# Mutating a minibinder against an alpha/beta hydrolase-fold protein

Our target was an alpha/beta hydrolase-fold protein from Actinomycetes: MAPRASGTDTQSMLLEEFLPLLAGEGLDTGRTAVFGLSMGGFGALLLASQHRVPSLRAVAAMSPAVWSLYDAGRDDNFDSAEDFAANDIFALRPELELLPKRIDCGTSDNLLYSVKDYVSDLPGGHQGGFKDGGHDSGYWRSILPDVLTFIGRNLA

Our starting point was a 76-residue minibinder: MKRRLRKKKTKSWDDVVDLIIAFGVVLVWQAHKDDPKKIKVWVLDPDTGKVYRVTFYGDDDDDEYVAVDIYYLDLR

This is the structural model for those sequences.
């Protein structure tokens, strides 16, 4: 299943409402990480790749719904090839070179080979890996503590 | 304007994981600079506009984080 190309309302909510709320709570928004799973994993990687999150220190994704241009662009989710290229997470991998990143995916997950393809040419290195599990809460529960540890270490 | 947090009574890691998994988009940030072992994680539910704050407390080696509180407020 290809992710929706339009995450613009979620991005706007994050950037224009959520982050300002956190700044008002007195937290150090200069030490920020983003994290998501499945379609949210795609969204986290996209935001990081687009440099849309100020002072971003790390990105993490569990089972991210990353799809090649072949899979995403064929479904008419974009008005043009140029629209797809602006949101083509595979082409945007160089933008993550300096950012600590962690990516995990279960070996029984339908996304496995897309995620392997994504990380195979991900400059700057990454943490995480491929452990037995599916696209389900059992797998995500098993990985989440390690992901949060990665995030905490990169915000310290 | 600062919005008022409402405590949701949850005492387990399983409740936190259920919340994170249910929304599919989880945005995580920031240890307090005053206590690096205390991590506040803010989870945005974009479907409802609710924001949850989950507080984790790490051990001496930062090898394990235990959820201690969940609060929420309405973003919209």
């Amino acid at each position: 299943m290809a992710p929706r190309a339009s995450g613009t309302d979620t991005q706007s909510m994050l950037l224009e409402e959520f982050l300002p709320l956190l700044a008002g709570e007195g937290l150090d928004t200069g030490r920020t990480a983003v994290f998501g799973l499945s379609m949210g994993g795609f969204g986290a990687l996209l935001l990081a790749s687009q440099h849309r999150v100020p002072s971003l220190r790390a990105v993490a994704a569990m089972s991210p719904a990353v799809w090649s241009l072949y899979d995403a662009g064929r479904d008419d989710n974009f008005d043009s090839a140029e629209d797809f290229a602006a949101n083509d997470i595979f082409a945007l991998r160089p933008e993550l070179e300096l950012l600590p990143k962690r990516i995990d995916c279960g070996t029984s997950d339908n996304l496995l080979y897309s995620v392997k393809d994504y990380v195979s040419d991900l400059p700057g290195g990454h943490q995480g890996g491929f452990k037995d599990g599916g696209h389900d809460s059992g797998y995500w529960r098993s990985i989440l503590p390690d992901v949060l540890t990665f995030i905490g270490r990169n915000l310290a | 304007m600062k919005r008022r947090l409402r405590k949701k009574k949850t005492k387990s890691w399983d409740d936190v994981v259920d919340l994170i998994i249910a929304f599919g988009v989880v945005l995580v940030w920031q240890a307090h600079k005053d206590d690096p072992k205390k991590i506040k994680v803010w989870v945005l539910d974009p479907d409802t506009g609710k924001v949850y704050r989950v507080t984790f407390y790490g051990d001496d080696d930062d090898d394990e984080y235990v959820a201690v509180d969940i609060y929420y407020l309405d973003l919209r």

At the centre of the site, the binder's first strand paired with a target strand through backbone hydrogen bonds to Ala33 and Phe35. On one side, the binder's helix lay against target Arg141, Leu144 and Leu148. On the other, its sheet covered a target helix bearing Phe18, Leu21 and Leu22.

Every structure and every effect on binding was computed, not measured. Each variant was compared with its parent, the best design up to that point.

## D63G

The D63G variant ranked about level with the starting design, which remained the parent. Asp63, in the binder's fourth strand, had formed a salt bridge with target Arg153, whereas glycine made no lasting contact. That charge pair apparently contributed little.

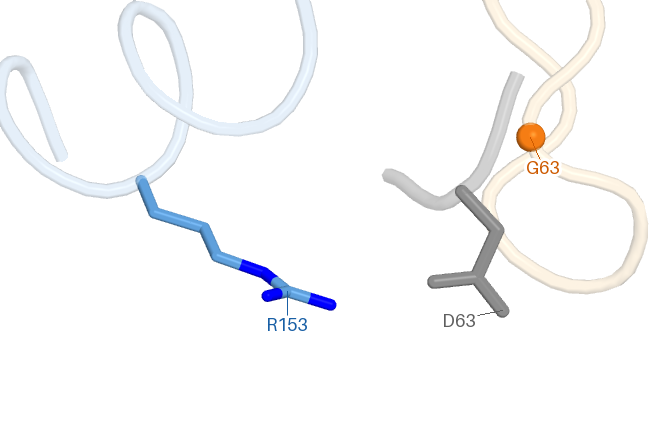
Binder mutation D63G near target Arg153, with the old side chain in gray, the new residue in orange and the target in blue. Dashes in these pictures mark polar contacts in a single prediction; some don't hold up in repeat predictions, and the text doesn't count them.

## L27H, W29F, G58W and D59N

Together, L27H, W29F, G58W and D59N were predicted to boost binding greatly. In the binder's first strand, Trp29 had rested on target Leu27 and Asp28. The smaller Phe29 instead settled among target Ala33, Phe35, Leu148 and Ile151, a nonpolar patch well suited to a phenyl ring, and made a backbone hydrogen bond to Ala33. Binder His27 kept the backbone bond to target Phe35 and leaned on that residue, where leucine had touched Phe18 and Val34.

In the binder's third strand, Trp58 reached target Thr149, which glycine had not, while position 59 stayed out of contact. Binder Ala31 also gained a backbone bond to target Arg31, and binder Gln30 bonded to the backbone of target Gly26. Longer strand pairing and better burial plausibly explained the gain, though no single mutation could be credited. All four were carried forward.

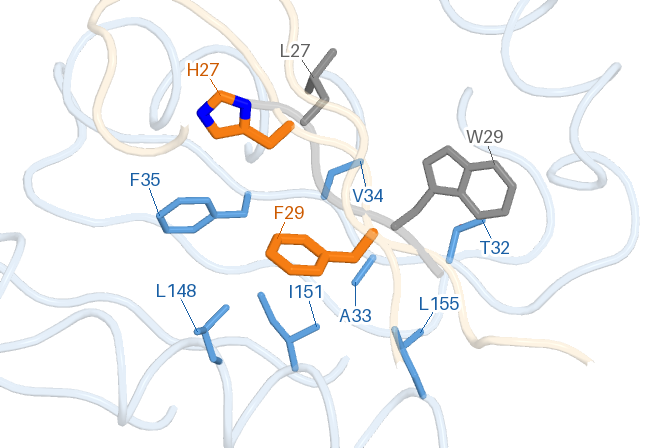
Binder mutations W29F and L27H, with target Ala33, Val34, Phe35, Leu148 and Ile151.

## I21E

I21E, in the binder's helix, ranked lower than its parent. Glutamate kept isoleucine's contacts with target Leu37 and Ser137 and added Trp140, but binder Val17 and Ile20 both lost target Leu144. A charge beside these largely nonpolar residues may have unsettled the helix's fit.

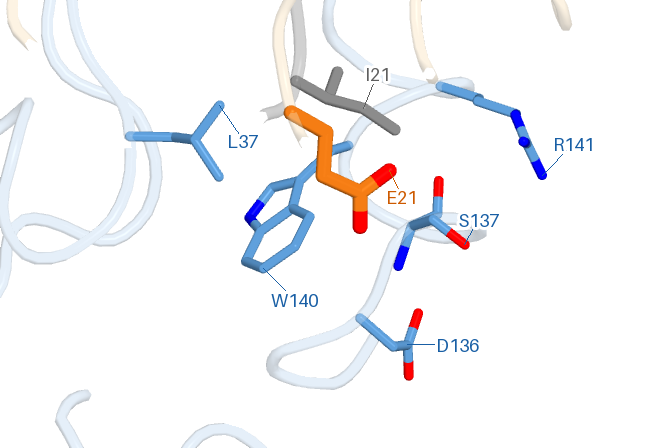
Binder mutation I21E beside target Leu37, Ser137, Trp140 and Arg141.

## I21P, V25Y, F29Y and L44W

The variant combining I21P, V25Y, F29Y and L44W ranked far lower. Binder Pro21 lost isoleucine's hold on target Leu37 and Ser137. Binder Tyr25 only grazed the target, as valine had, and Tyr29 kept phenylalanine's contacts. Binder Trp44 added target Thr10 and Leu14 to the existing Phe18 contact. A proline in the helix or a hydroxyl in the nonpolar patch could have been costly, but the effects were not separated.

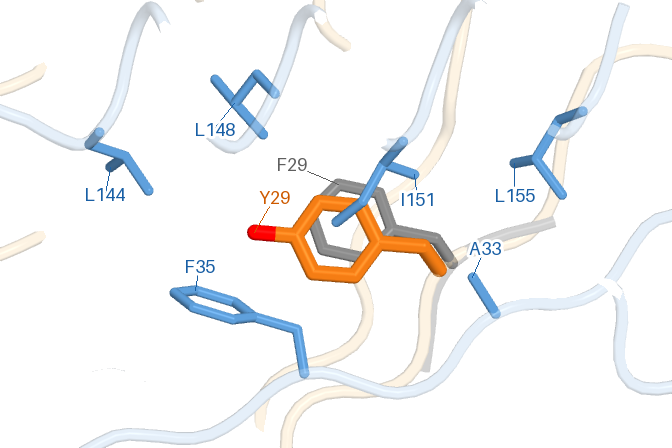
Binder mutation F29Y among target Ala33, Phe35, Leu148 and Ile151.

## V26G

V26G was predicted to diminish binding. From the loop before the binder's first strand, Val26 had filled a pocket of target Leu14, Val34, Gly43, Ala44 and Leu47. Glycine merely brushed target Phe35, Gly36 and Gly40. Removing the side chain probably emptied the pocket and loosened the loop.

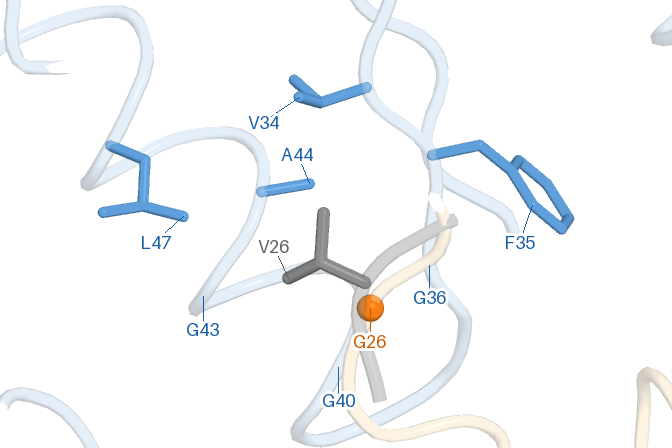
Binder mutation V26G, with target Val34, Gly40, Gly43, Ala44 and Leu47.

## D18P

With D18P, the ranking hardly moved, and the parent stayed. Asp18 in the binder's helix had paired with target Arg141, and proline had no stable partner. This salt bridge seemed dispensable, perhaps because water competes well for exposed charges.

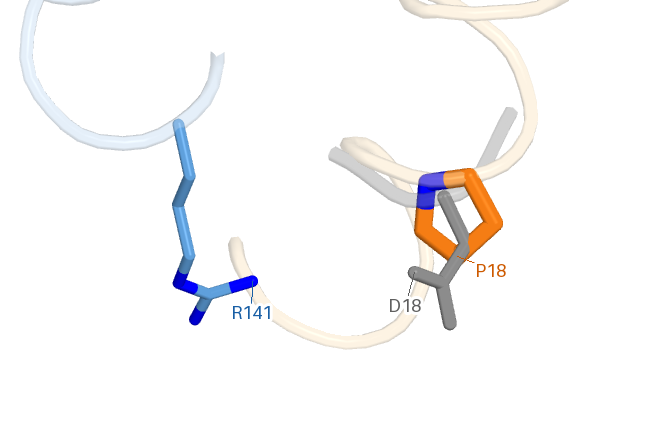
Binder mutation D18P near target Arg141.

## I20N, V25D, I39N and F56E

A far lower ranking followed I20N, V25D, I39N and F56E. In the parent, binder Ile20 had touched target Phe35 and Leu144, binder Ile39 had met target Gly152 and Leu155, and binder Phe56 had covered target Leu148. Binder Val25 had only skimmed the surface. The variant could not be placed reliably on the target, so its contacts were unknown. Making four nonpolar side chains polar or charged presumably removed much of the drive to bury this face.

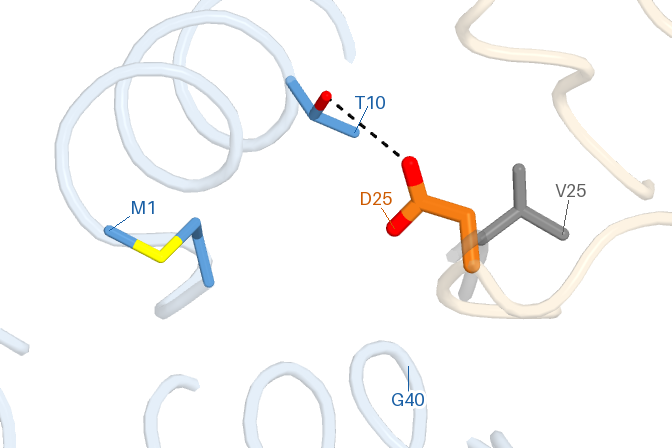
Binder mutation V25D, with target Met1, Thr10 and Gly40.

## I20K

I20K ranked far lower as a single mutation. Ile20 had extended from the binder's helix onto target Phe35 and Leu144, and lysine held neither. The likely reason was that this greasy surface offered nothing to compensate a buried positive charge.

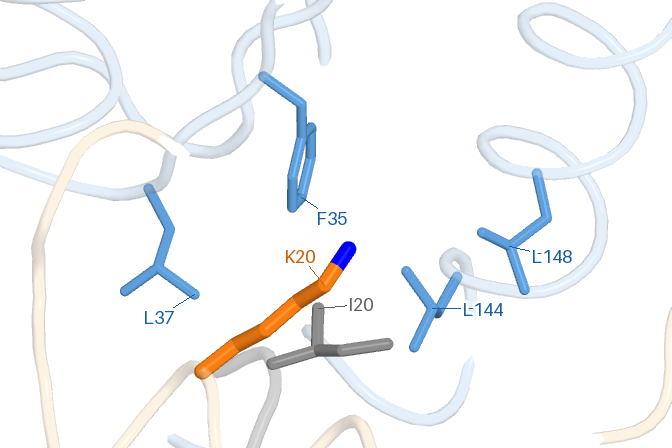
Binder mutation I20K, with target Phe35, Leu37, Leu144 and Leu148.

## A22I

A22I left predicted binding essentially unchanged and was not kept. Ala22, at the end of the binder's helix, had scarcely reached target Leu37, and isoleucine found no consistent contact. The extra bulk seemed to have nothing to rest against.

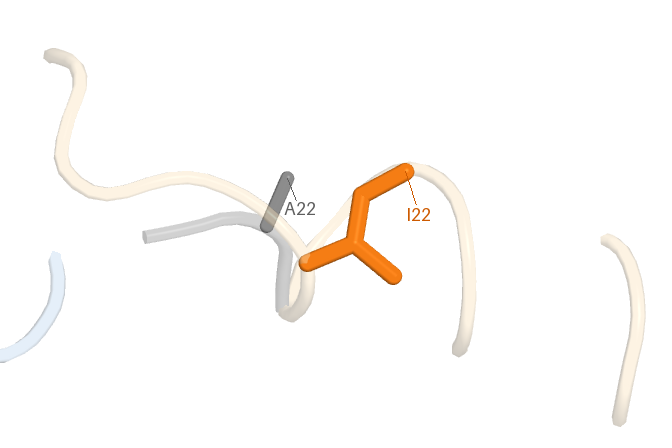
Binder mutation A22I, with no target residue close enough to be drawn.

## F56W

F56W, in the binder's third strand, ranked lower. Tryptophan sat on target Leu148 as phenylalanine had, but binder Ile39 lost target Gly152, and binder Tyr65 lost target Thr149. The larger ring may have propped its neighbours away from the target helix.

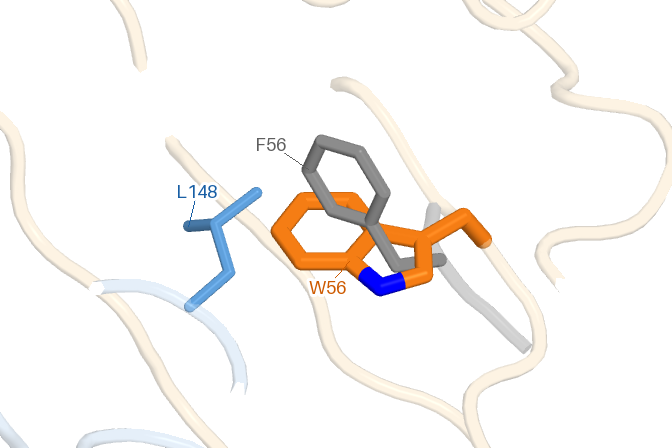
Binder mutation F56W beside target Leu148.

## F23L, H27L, V28Y and Q30Y

The combination of F23L, H27L, V28Y and Q30Y was predicted to diminish binding sharply. In the binder's loop, Leu23 gave up phenylalanine's contacts with target Leu37, Ser38 and Trp140. Binder Leu27 kept the backbone bond to target Phe35 but lacked histidine's packing there.

Binder Tyr28 touched target Leu22 and Val34, where valine had touched Leu22 and Leu27. Binder Tyr30 lay on target Leu22, Leu27 and Thr32, without glutamine's bond to Gly26. The whole binder shifted, possibly to accommodate the two large rings, though the blame could not be assigned.

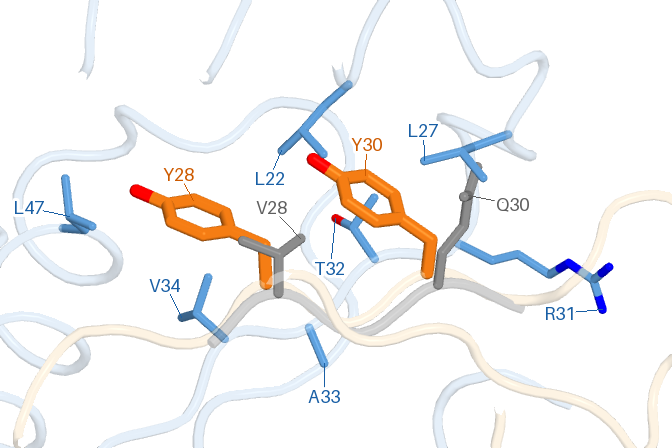
Binder mutations V28Y and Q30Y, with target Leu22, Leu27, Thr32 and Val34.

## V26P

V26P ranked higher and became the new parent. Binder Pro26 occupied valine's pocket, keeping target Leu14, Gly43, Ala44 and Leu47 and dropping Val34. The contacts alone therefore did not explain the gain. Proline restricts the backbone while still offering nonpolar surface, so it may have held the loop in a suitable shape. That reading also fitted the loss with flexible glycine.

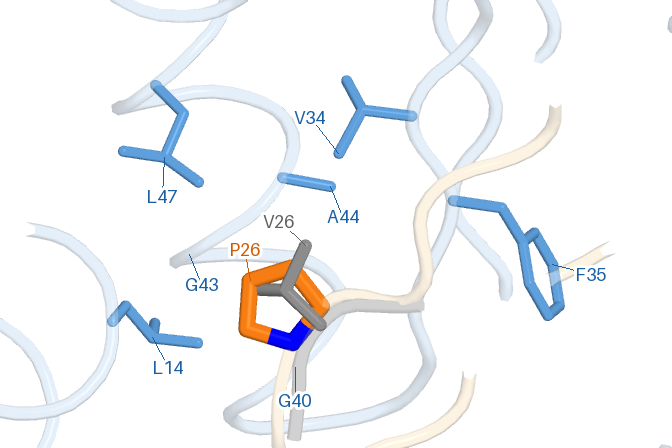
Binder mutation V26P among target Leu14, Val34, Gly43, Ala44 and Leu47.

## D18Y, P26K, W42A and L73V

Against this parent, D18Y, P26K, W42A and L73V together ranked far lower. Binder Lys26 touched target Gln11 and Gly43, leaving the rest of proline's pocket. In the binder's sheet, Trp42 had spanned target Phe18, Leu22 and Glu25, but alanine reached only Leu22. Binder Val73 lost target Leu21, and binder Tyr18 lost the bridge to target Arg141. Since that bridge had been expendable earlier, lost nonpolar packing was the likelier cause.

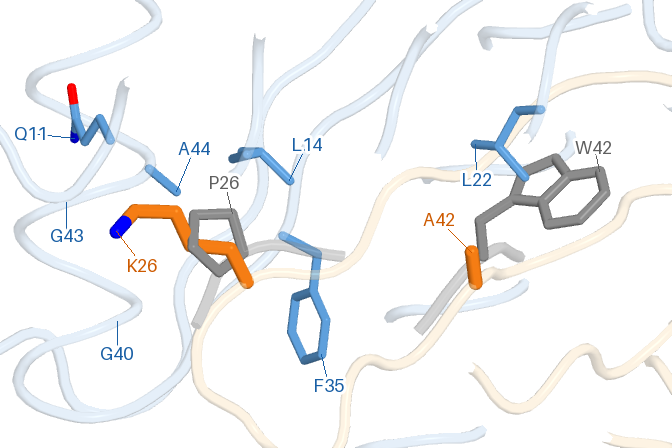
Binder mutations P26K and W42A, with target Gln11, Leu14, Leu22, Gly43 and Ala44.

## I20Q

Predicted binding diminished with I20Q. Glutamine in the binder's helix still touched target Leu144, as isoleucine had, while binder Val51 lost target Leu21. As with lysine, polarity was the probable trouble, because an amide finds no hydrogen-bond partner in a leucine side chain.

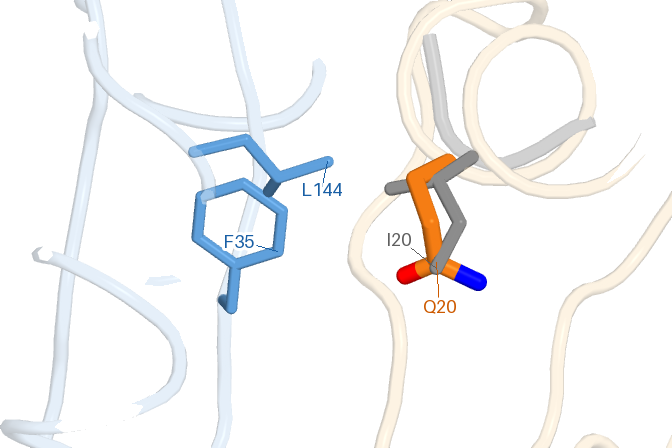
Binder mutation I20Q beside target Phe35 and Leu144.

## Q30R

Q30R, in the binder's first strand, ranked on a par with the parent and was not adopted. Arginine preserved glutamine's bond to the backbone of target Gly26 and its contact with Leu27. It also pressed against target Gly26 and Gly30 and hydrogen-bonded to Thr29. The cost of ordering a long side chain may have offset those additions.

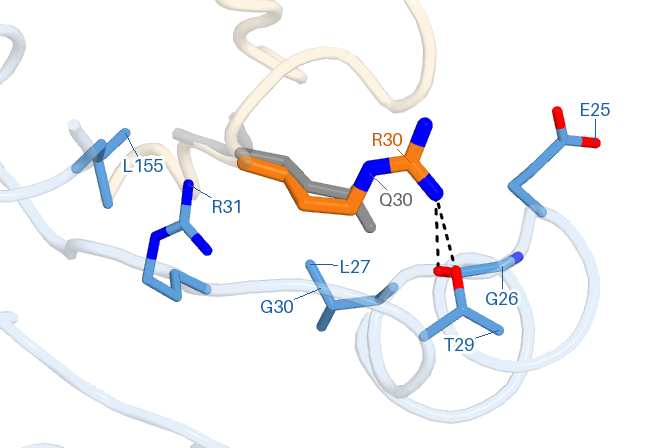
Binder mutation Q30R, with target Gly26, Leu27, Thr29 and Gly30.

## F56W alongside Pro26

Made in the parent carrying Pro26, F56W again ranked lower. Binder Trp56 retained target Leu148, and once more binder Ile39 and Tyr65 lost target Gly152 and Thr149, respectively. Contacts appeared elsewhere, including binder Ile20 on target Phe35, but the repeated losses supported the idea that tryptophan was too bulky here.

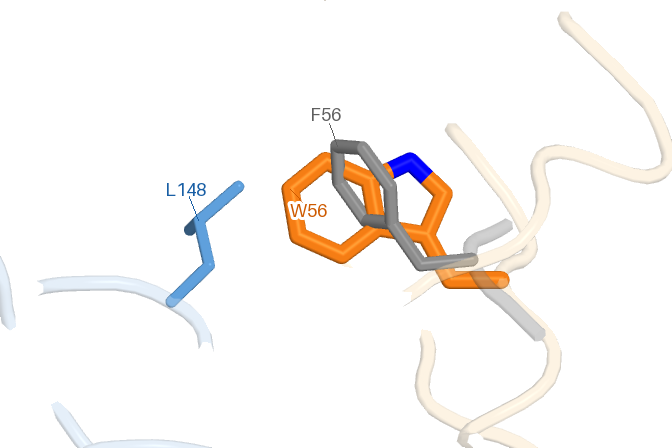
Binder mutation F56W, with target Leu148.

## D18E, I20L, D47L and G49S

D18E, I20L, D47L and G49S jointly made no appreciable difference to the ranking, so the parent stood. Binder Glu18 lost aspartate's bridge to target Arg141, while binder Leu20 kept isoleucine's contact with target Leu144. Binder position 47 remained out of contact, and Ser49 now just grazed target Met13. Leucine appeared acceptable at position 20, consistent with a preference for aliphatic side chains, although it was not tested alone.

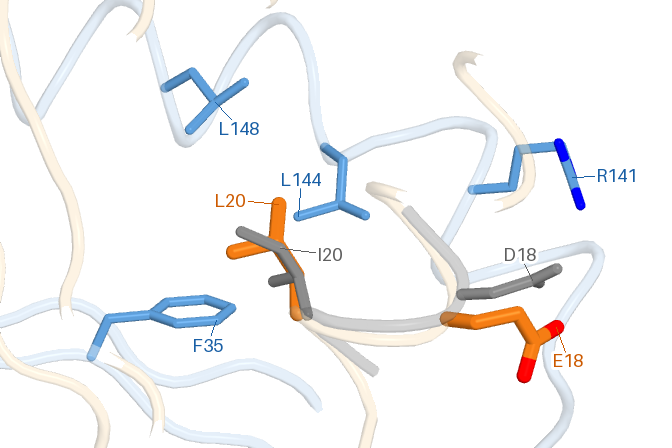
Binder mutations I20L and D18E, with target Phe35, Arg141, Leu144 and Leu148.

## I21R, F29M, A31D and Y65L

The variant carrying I21R, F29M, A31D and Y65L ranked far lower. Binder Arg21 exchanged isoleucine's packing against target Ser137 and Arg141 for a hydrogen bond to Ser137. In the binder's fourth strand, Leu65 kept target Leu148 but lost tyrosine's reach to Thr149 and Gly152. Binder Met29 retained phenylalanine's partners, and binder Asp31 added a salt bridge to alanine's contacts with target Arg31.

Elsewhere, binder Gly24 lost its backbone bond to target Gly40, and binder Val17 left target Leu144. The new polar interactions apparently could not make up for a poorer overall fit.

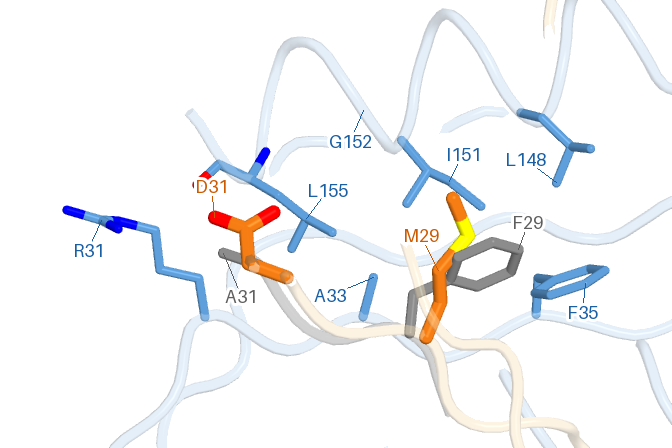
Binder mutations F29M and A31D, with target Arg31, Ala33, Phe35, Leu148 and Ile151.

## D14E

D14E was predicted to leave binding much as it was, and was not retained. Asp14 in the binder's helix had formed a salt bridge with target Arg141, which the longer glutamate touched only lightly. As at binder position 18, a single bridge to this arginine seemed to matter little.

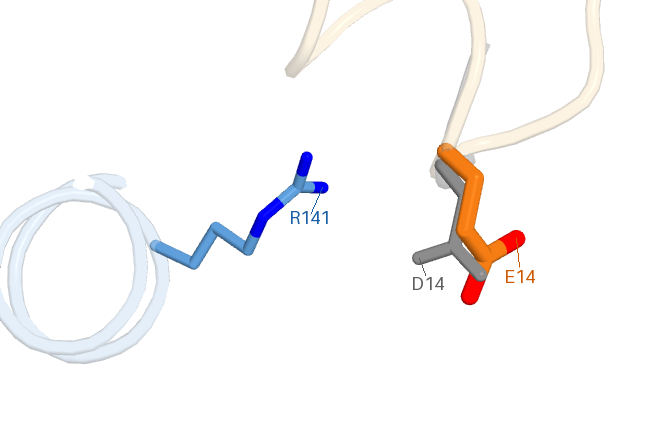
Binder mutation D14E near target Arg141.

## The resulting design

The best design carried V26P, L27H, W29F, G58W and D59N. It ranked far higher than the start, and its interface was predicted with confidence.

Its sequence was: MKRRLRKKKTKSWDDVVDLIIAFGVPHVFQAHKDDPKKIKVWVLDPDTGKVYRVTFYWNDDDDEYVAVDIYYLDLR

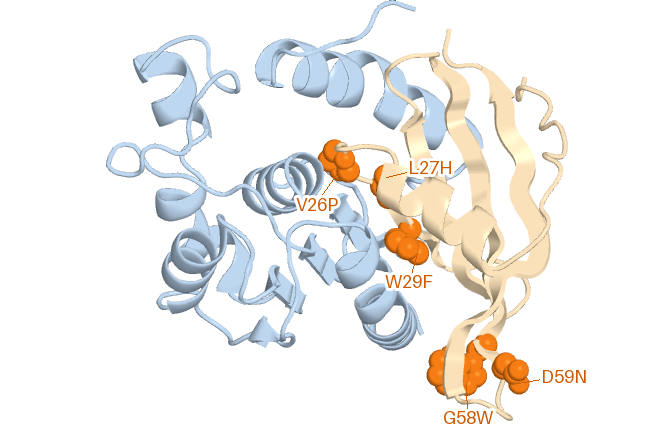
The whole final complex, with the target in pale blue, the binder in pale orange and the side chains that differ from the start as orange spheres.

## What this target wanted from a binder

The predictions favored a paired strand flanked by close nonpolar packing. Binder His27, Phe29 and Ala31 bonded to the backbone of target Phe35, Ala33 and Arg31, and the Phe29 ring nestled toward target Leu148 and Ile151, although no variant isolated these side chains. At binder position 26, a compact, rigid, nonpolar residue was preferred, with proline above valine and valine above glycine.

In the binder's helix, the predictions favored an aliphatic residue at position 20, against target Leu144, and isoleucine over glutamate at position 21. In its sheet, they favored phenylalanine over tryptophan at position 56, with Ile39 and Tyr65 seated on the same target helix. On the other flank, binder Trp42, Leu44, Val51 and Leu73 supplied nonpolar cover for target Phe18, Leu21 and Leu22.

The changes to avoid, by these predictions, were polar or charged residues on the nonpolar face, an empty pocket at binder position 26 and excess bulk at 56. Individual salt bridges from binder positions 14, 18 and 63 appeared expendable, and extra polar contacts at position 30 brought no predicted benefit.